The target is a TfoX family protein from Leptospira.

Target sequence: MAINEKLLERVRKSLEGQTNVEEKKMFGGLCFMVNGKMCICIRNDEIMCRIDPETIESILSKKKARQMIHNGHLMKGFVYVNEEDIKTKKEIEYWIQLSLDYNQKSPPAKKKVKKTKIKIPTKKKSSMPHS

Starting antibody Fv, numbered sequentially along each chain: VH: QVQLVQSGAEVKKPGASVKVSCKAFGYTFTNQIIHWVRQAPGQGLEWVGWINPRSGKTNYAQKFQGRVTMTRDTSISTAYMELSRLRSDDTAVYYCARANNGTRATDIWGQGTMVTVSS VL: DIQMTQSPSSVSASVGDRVTIACRASESVPPSNNWYQQRPGKAPQLLIYAASNLQSGVPSRFSGSGSGTDFTLTINSLQPEDFATYYCQQGFLSPPTFGGGTKLEIK

Backbone model:
């Protein structure tokens, strides 16, 4: 898997002040689990952030990102941010901070998104969110 | 019953060093960052730095670089802050505080350790 | 560094009053502002984290709001135990920085 190593190292550095960080290969990318809960994933040249669903509309009025849509359903709280929109340290830290803030209050790990509503198709079609 | 208990007050001369301890109770010490924050008499709060008790990684405010060292001993759930080359404007109450990861919001504070630096 | 400017520096109010304290960041930040209460002779205590989230155990008369550069703490129906100094803090970029404090005194 050809991972964006520059973006990976930027996210790793930003998470040095967190305890209980684990990296897992998931959904065709690399996900950072913080306190056992999915926080940020890297896929292609994007980060996927899990942020507070109640804040998304306000945030998207000010920042470039796209909401995750999976099988025609809006996945509230999940946004993709392209590397070109997070070139500076402040820009990437903004999204990482939102993700960490929500991670503190999101449900404890179990079967994360799986139980919320992802109906796993019997097969081989898109299992990861569309990009 | 979660709490942070700090070592007692210290009186030091200029040029000396002080090492303040902060012992954690009622939670898994390595699961949350410890911040150190000081408050001079009659003044506001000033961040000194943090230590990640799992990794030992630290981050210090620029004004304390070269004078502060933060360590921990996970076997006794204790964090330490050592400040060297003390001067009179280091006189303050020094707090340790447990942080929520990410927000740097500190939900549990130690009782504070008064450090007085006088000639 | 992000500077946090807090106003007013002090306020006198009566039990039952509504009090609002303002905090302005020197540059736009995510809704990451935290609020602390410090009673005389005591350590600070967390009230609000990430701009608007009430810390567990904090009375509901406390609330926080704001985004960008402007954040507020509101105390509805002030109680005798609310006499304290209140600090805002940004936790977004290192170093975390505190406002100068607002001392709340009984009239």
């Amino acid at each position: 898997m050809a991972i964006n190593e520059k973006l990976l190292e930027r996210v790793r550095k930003s998470l040095e002040g967190q305890t209980n960080v684990e990296e897992k290969k998931m959904f065709g990318g690399l996900c950072f689990m913080v306190n056992g809960k999915m926080c940020i994933c890297i896929r292609n040249d994007e980060i996927m952030c899990r942020i507070d669903p109640e804040t998304i509309e306000s945030i998207l009025s000010k920042k470039k990102a796209r909401q995750m849509i999976h099988n025609g359903h809006l996945m509230k709280g999940f946004v993709y941010v392209n590397e070109e929109d997070i070139k500076t340290k402040k820009e990437i830290e903004y999204w990482i901070q939102l993700s960490l803030d929500y991670n503190q209050k999101s449900p404890p790990a179990k079967k994360k998104v799986k139980k919320t509503k992802i109906k796993i198709p019997t097969k081989k079609k898109s299992s990861m969110p569309h990009s | 019953q979660v709490q942070l208990v700090q070592s007692g007050a210290e009186v030091k001369k200029p040029g000396a060093s002080v090492k303040v301890s902060c012992k954690a109770f009622g939670y898994t010490f390595t699961n949350q960052i410890i911040h150190w924050v000081r408050q001079a008499p009659g003044q506001g709060l000033e961040w000194v730095g943090w230590i990640n008790p799992r990794s030992g990684k630290t981050n210090y405010a620029q004004k304390f670089q070269g004078r502060v060292t933060m360590t921990r001993d996970t076997s006794i759930s204790t964090a330490y802050m050592e400040l060297s080359r003390l001067r009179s404007d280091d006189t303050a109450v020094y707090y340790c505080a447990r942080a929520n990861n990410g927000t740097r919001a500190t939900d549990i504070w130690g009782q504070g350790t008064m450090v007085t630096v006088s000639s | 560094d992000i500077q946090m400017t807090q106003s007013p520096s002090s306020v006198s109010a009566s039990v039952g009053d509504r009090v609002t304290i303002a905090c302005r960041a020197s540059e736009s930040v995510p809704p990451s502002n935290n609020w602390y209460q410090q009673r005389p002779g005591k350590a600070p205590q967390l009230l609000i984290y990430a701009a608007s989230n009430l810390q567990s155990g904090v009375p509901s008369r406390f609330s926080g709001s704001g985004s960008g550069t402007d954040f507020t703490l509101t105390i509805n129906s002030l109680q005798p135990e609310d006499f304290a100094t209140y600090y805002c803090q940004q936790g977004f970029l290192s170093p975390p920085t505190f406002g100068g404090g607002t001392k709340l005194e009984i009239k």

Every structure here is predicted, and every verdict on binding is computed from those models rather than measured.

## Design 1: heavy I33V

Heavy I33, in CDR-H1, rests against target loop residues G17 and T19. Shortening it to valine improves predicted binding, and this becomes the working design. V33 touches only G17. Nearby, heavy R104 gains a hydrogen bond to target Q97, while heavy N101 loses its bond to target T19. The smaller side chain may let the loops settle differently, though the contacts offer no clear explanation.

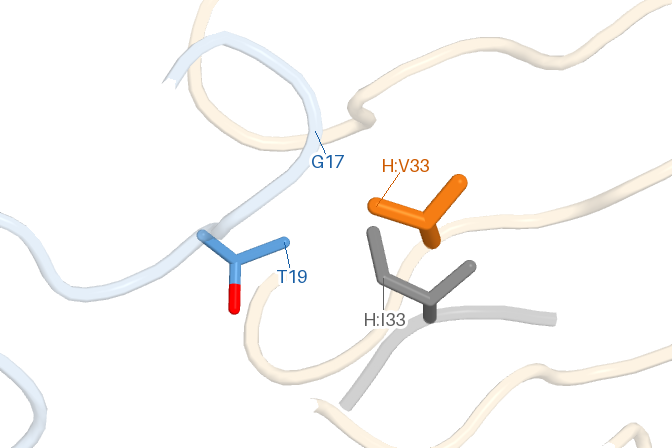
Heavy I33V beside target G17 and T19, with the old side chain in gray, the new one in orange and target residues in blue. Each close-up shows one of several predicted models, with close polar atoms joined by dashes; only those that persist from model to model count as bonds in the text.

## Design 2: heavy N31K, light F92R

Heavy N31 (CDR-H1) hydrogen-bonds to target T19 through its backbone, and light F92 (CDR-L3) lies against target helix residues K90, E93, Y94 and Q97. With lysine and arginine in their places, predicted binding is sharply reduced, and neither swap is kept. The complex cannot be modelled reliably. Replacing an aromatic ring with a positive charge near target K90 is a plausible cause, but its effect is not isolated.

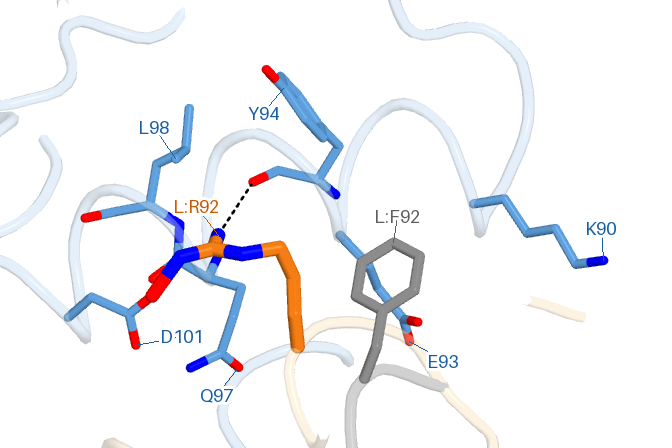
Light F92R with target K90, E93, Y94, Q97, L98 and D101.

## Design 3: heavy N52P, heavy G102T

Heavy N52 (CDR-H2) hydrogen-bonds to the target backbone at E16 and Q18, while the backbone of heavy G102 (CDR-H3) bonds to target Q97. The double swap underperforms in silico and is dropped.

T102 keeps the Q97 bond and reaches target L100 and Q104, but P52 only grazes target E16 and G17. The antibody shifts, and heavy N31, W50 and R54 lose contacts with that loop. Proline cannot donate hydrogen bonds, which may outweigh anything threonine adds.

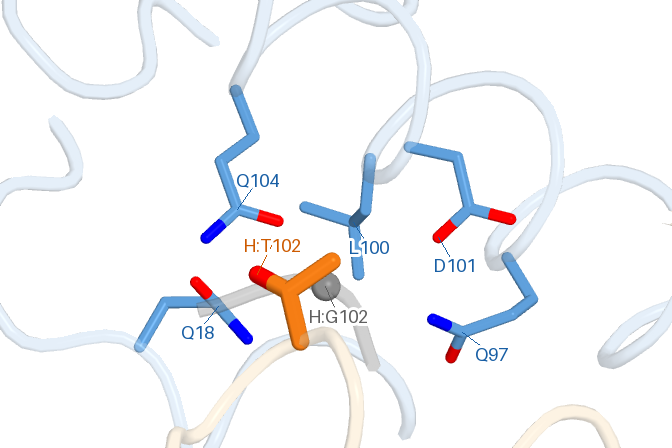
Heavy G102T with target Q18, Q97, L100, D101 and Q104.

## Design 4: heavy R54K, light P31Y

In the working design, heavy R54 (CDR-H2) hydrogen-bonds to target N20 and the backbone of T19, and light P31 (CDR-L1) has no consistent partner. Together the swaps are predicted to boost binding greatly, so both enter the working design.

K54 keeps only the T19 bond, and Y31 reaches target T55. Light S32 gains a hydrogen bond to target D101, and light F92 trades target K90 for L98, while light P30 leaves target Y94 and Q97. Removing a rigid proline may help the light chain reseat on the helix, although either swap could contribute.

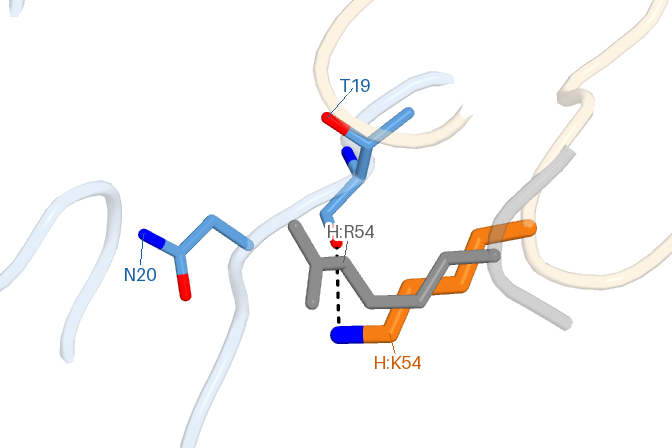
Heavy R54K beside target T19 and N20.

## Design 5: light S32Y, light F92I

Light S32 (CDR-L1) bonds to target D101, and light F92 sits against target Y94, Q97 and L98. Swapping in tyrosine and isoleucine is predicted to destabilize the complex severely, and the working design stands. No dependable arrangement emerges. Tyrosine may crowd a space suited to serine, and branched isoleucine may be a poor substitute for a flat ring.

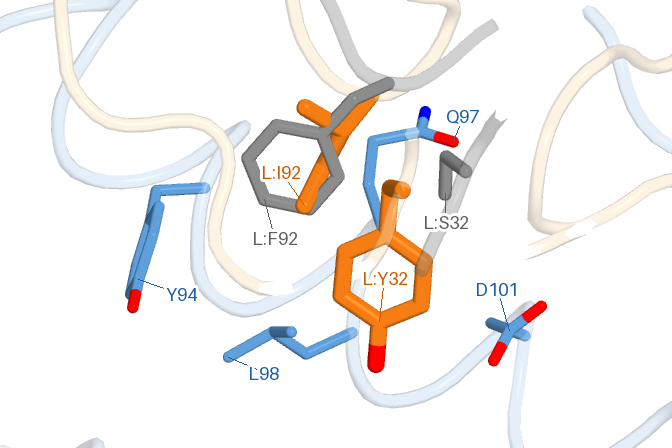
Light F92I and S32Y with target Y94, Q97, L98 and D101.

## Design 6: light G91M

Methionine replaces light G91, a CDR-L3 residue that just brushes target Q97. Predicted binding is essentially unchanged, so glycine stays. M91 makes no more contact than glycine does. Heavy R104 picks up target L100 and a salt bridge to D101, while heavy G102 loses its bond to target Q97, changes that may cancel.

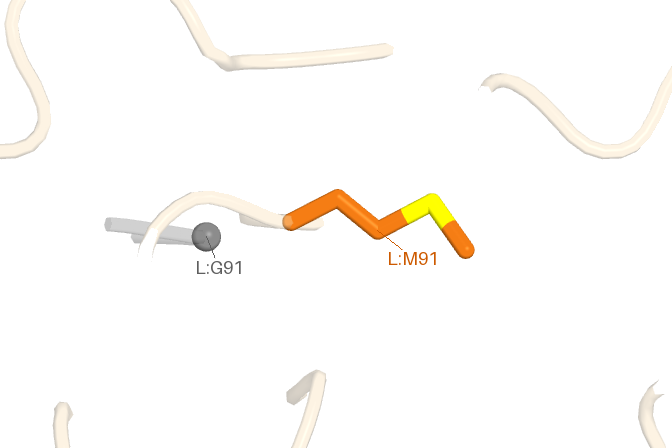
Light G91M, with no target residue near enough to draw.

## Design 7: heavy G102N, light Y49M

Heavy G102 offers only its backbone bond to target Q97, and light framework residue Y49 leans on target Q104. This design outperforms the working design in silico and replaces it.

N102 keeps the Q97 bond, adds hydrogen bonds to target N35, N103 and the L100 backbone, and nestles against L100 and Q104. Heavy N101 regains its bond to target T19. M49 hardly reaches target Q104, and light Y31 loses target T55. The asparagine amide, able both to donate and to accept hydrogen bonds, may suit this polar patch, though the swaps are not tested separately.

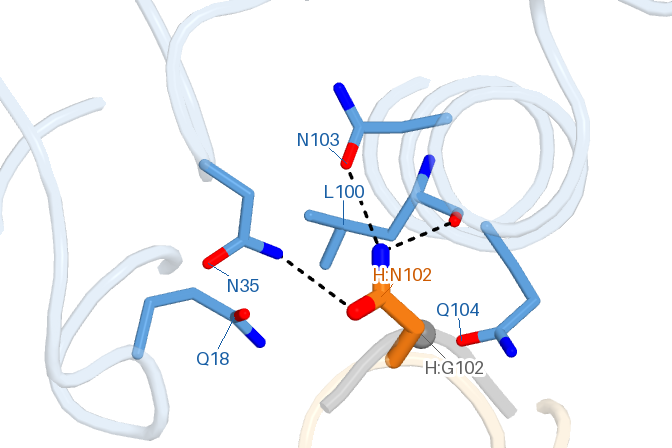
Heavy G102N with target Q18, N35, L100, N103 and Q104.

## Design 8: heavy N52D, light P30Q

Heavy N52 bonds to the target backbone at E16 and Q18, and light P30 (CDR-L1) touches target L98. The pair of swaps is predicted to diminish binding steeply and is discarded. The model is too uncertain to assign contacts. Aspartate lacks asparagine's side-chain hydrogen-bond donor and puts a negative charge near target E16, while polar glutamine may be a poor match for L98.

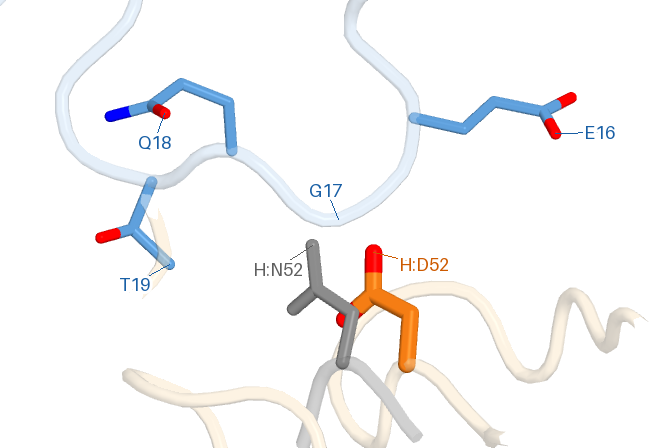
Heavy N52D beside target E16, G17, Q18 and T19.

## Design 9: light P30L

Light P30, against target L98, now changes alone to leucine. Predicted binding holds about level, and the working design keeps proline. L30 makes the same contact, suggesting that another nonpolar side chain can serve here without the proline ring.

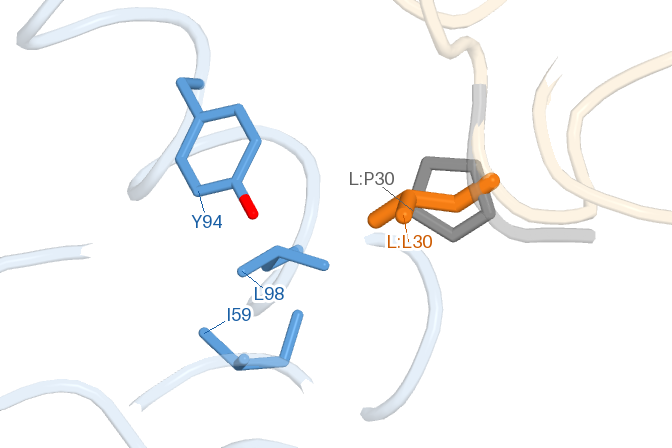
Light P30L with target I59, Y94 and L98.

## Design 10: heavy Q32Y, light S32K

Heavy Q32 (CDR-H1) skims target T19, and light S32 hydrogen-bonds to target D101. In silico, the design underperforms by a wide margin and is set aside.

Heavy Y32 remains peripheral. Light K32 forms a salt bridge with target D101 and a hydrogen bond to Q97, yet heavy N102 loses its bonds to target N35, Q97 and N103. The long lysine may displace CDR-H3, so that an attractive charge pair comes at the expense of neighboring contacts.

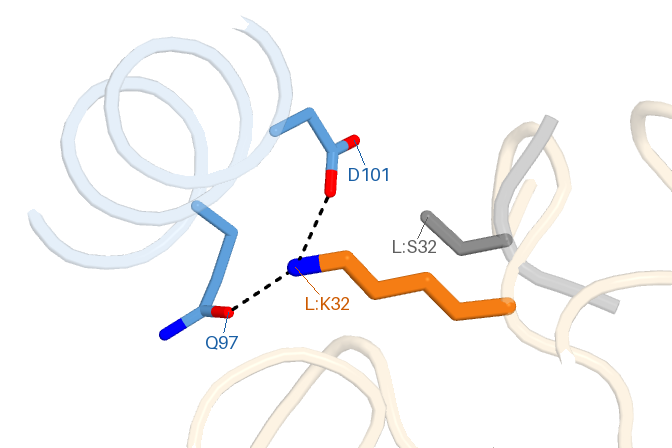
Light S32K beside target Q97 and D101.

## Design 11: heavy N31M, heavy K57A

Heavy N31 uses its backbone to bond to target T19, and heavy K57 (CDR-H2) lies along target E16 in a salt bridge. The swaps leave predicted binding much the same, and neither is adopted. M31 preserves the backbone bond, which needs no particular side chain. A57 still touches E16 without the salt bridge, suggesting that this charge pair contributes little.

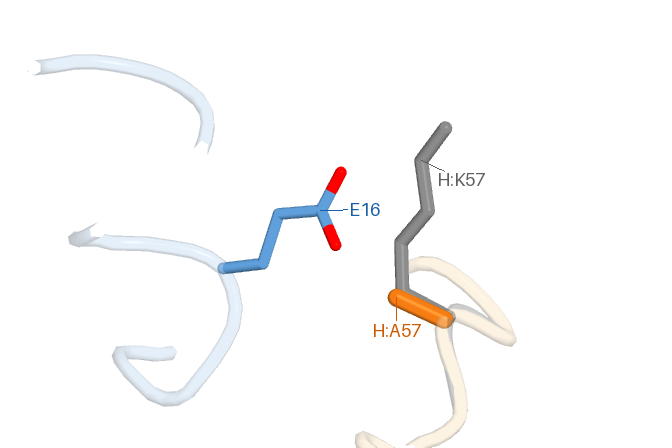
Heavy K57A beside target E16.

## Design 12: light F92H, light S94G

Both swaps fall in CDR-L3, where light F92 covers target Y94, Q97 and L98, and light S94 scarcely meets target E93. Predicted binding is greatly reduced, leaving the working design in place. H92 retains Y94 and Q97 but loses L98, and G94 stays marginal. A smaller, more polar ring may cover the helix less well, and glycine may also loosen the loop.

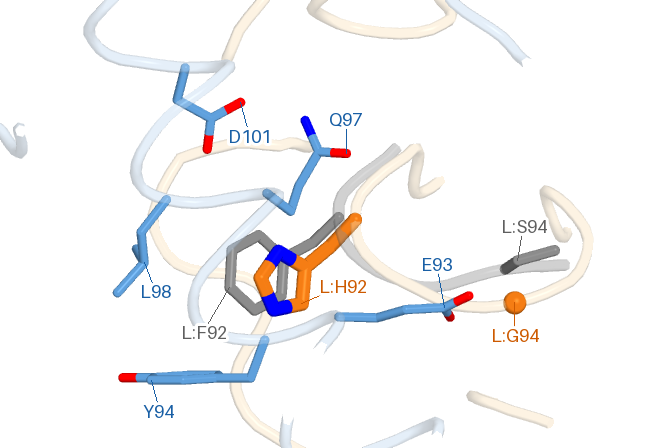
Light F92H and S94G with target E93, Y94, Q97, L98 and D101.

## Design 13: heavy N31D, heavy N102Y

Heavy N31 makes its backbone bond to target T19, while heavy N102 engages target N35, Q97, L100, N103 and Q104. The result roughly matches the working design in silico and is not carried forward.

D31 keeps the backbone bond. Y102 still bonds to target N35, Q97 and N103 and adds contact with V34, though the bond to the L100 backbone goes. The heavy K57 salt bridge and the light P30 contact with target L98 also disappear. Heavy position 102 appears to tolerate bulk when most of its polar contacts survive.

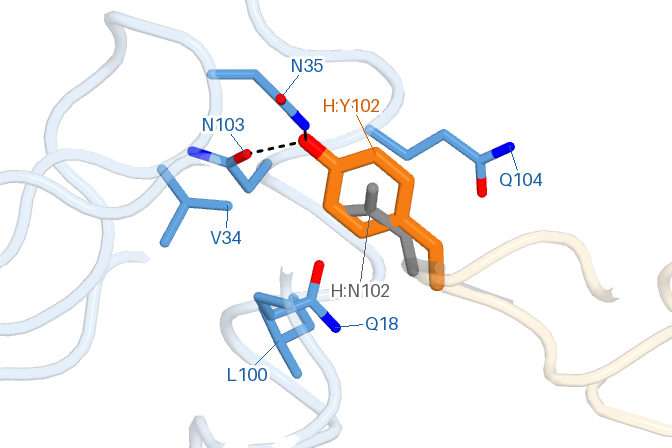
Heavy N102Y with target Q18, V34, N35, L100, N103 and Q104.

## Design 14: heavy W50A, light F92Y

Heavy W50 (CDR-H2) lies over target E16 and G17, and light F92 over target Y94, Q97 and L98. These swaps are predicted to destabilize the complex markedly, and both are dropped.

A50 has no lasting contact, and heavy V33 and N52 lose their contacts with the same target loop, so tryptophan may brace its neighbors. Light Y92, like histidine before it, misses target L98. Either loss could account for the outcome.

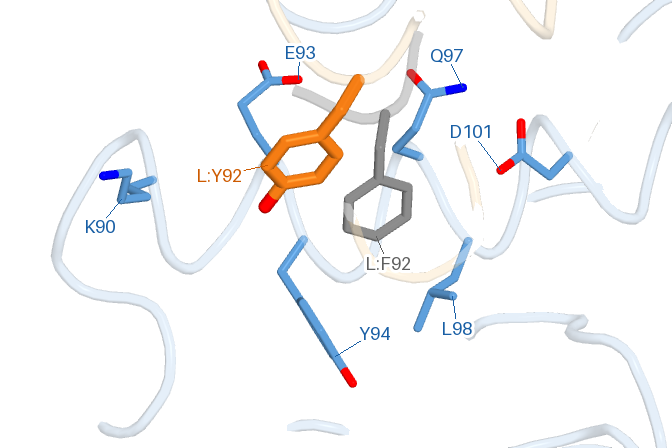
Light F92Y with target K90, E93, Y94, Q97, L98 and D101.

## Design 15: light S94T

Threonine replaces light S94, at the fringe of target E93. There is no appreciable change in predicted binding, and serine stays. T94 hydrogen-bonds to E93 through both backbone and side chain, while heavy K57 loses its salt bridge to target E16. Bonds at the rim may add little because water competes for the same groups.

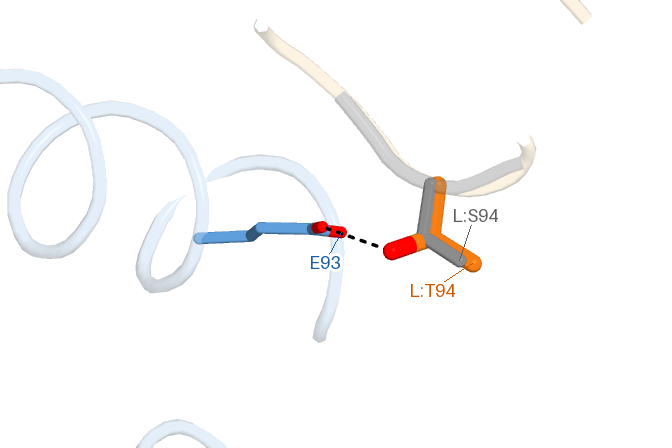
Light S94T beside target E93.

## Design 16: heavy N102S, light S32K

Heavy N102 hydrogen-bonds to target N35, Q97, L100 and N103, and light S32 to target D101. Changing both is predicted to diminish binding substantially, so neither swap is retained.

S102 reaches only target Q104. K32 bonds to target Q97 and touches D101 without a salt bridge, and light P30 loses target L98. Serine seems too short to sustain the asparagine's network, but that network also frays alongside light K32 in design 10, so both swaps may play a part.

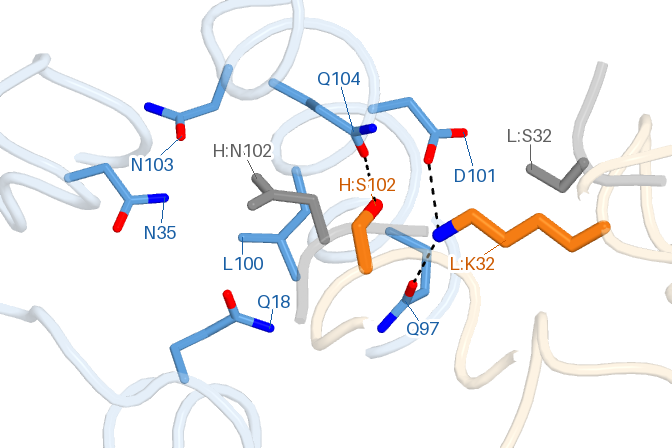
Heavy N102S and light S32K with target Q18, N35, Q97, L100, D101, N103 and Q104.

## The final design

Design 7 is the best of the series and far outperforms the start in silico. It carries heavy I33V, R54K and G102N with light P31Y and Y49M.

Final sequence: VH: QVQLVQSGAEVKKPGASVKVSCKAFGYTFTNQVIHWVRQAPGQGLEWVGWINPKSGKTNYAQKFQGRVTMTRDTSISTAYMELSRLRSDDTAVYYCARANNNTRATDIWGQGTMVTVSS VL: DIQMTQSPSSVSASVGDRVTIACRASESVPYSNNWYQQRPGKAPQLLIMAASNLQSGVPSRFSGSGSGTDFTLTINSLQPEDFATYYCQQGFLSPPTFGGGTKLEIK

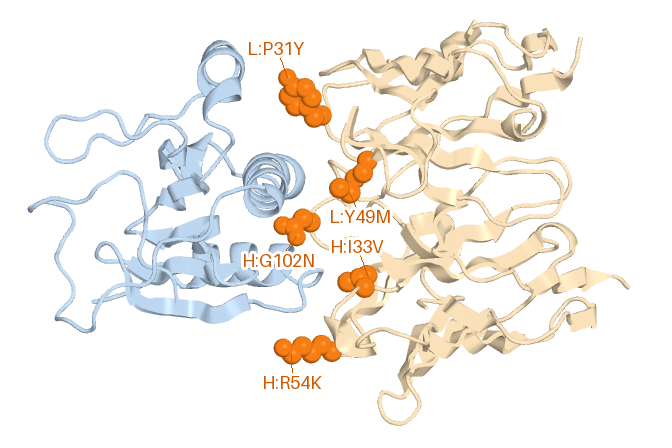
The whole final complex, with the target in pale blue, the antibody in pale orange and side chains that differ from the start as orange spheres.

## What this target wants

The predictions favor a binder that holds both the target's E16–T19 loop and its helical face from K90 to Q104. Most swaps come in pairs, so preferences at single positions are largely inferred.

At the loop, the models favor a large aromatic at heavy W50, a neutral hydrogen-bond donor at heavy N52 and a compact valine at heavy 33. On the helix, they favor phenylalanine at light 92 against target Y94, Q97 and L98, a nonpolar proline or leucine at light 30, and a small serine at light 32 bonding to target D101. Heavy 102 does best with a side chain that can hydrogen-bond to target N35 and N103, as asparagine and tyrosine do. Heavy K54 and light Y31 are favored as a pair.

The predictions argue against long or bulky residues at light 32, alanine at heavy 50, proline or aspartate at heavy 52, serine at heavy 102, and even close relatives of phenylalanine at light 92. Heavy 31 and 57 and light 91 and 94 accept some variation, and an added salt bridge or rim hydrogen bond does not by itself ensure better predicted binding.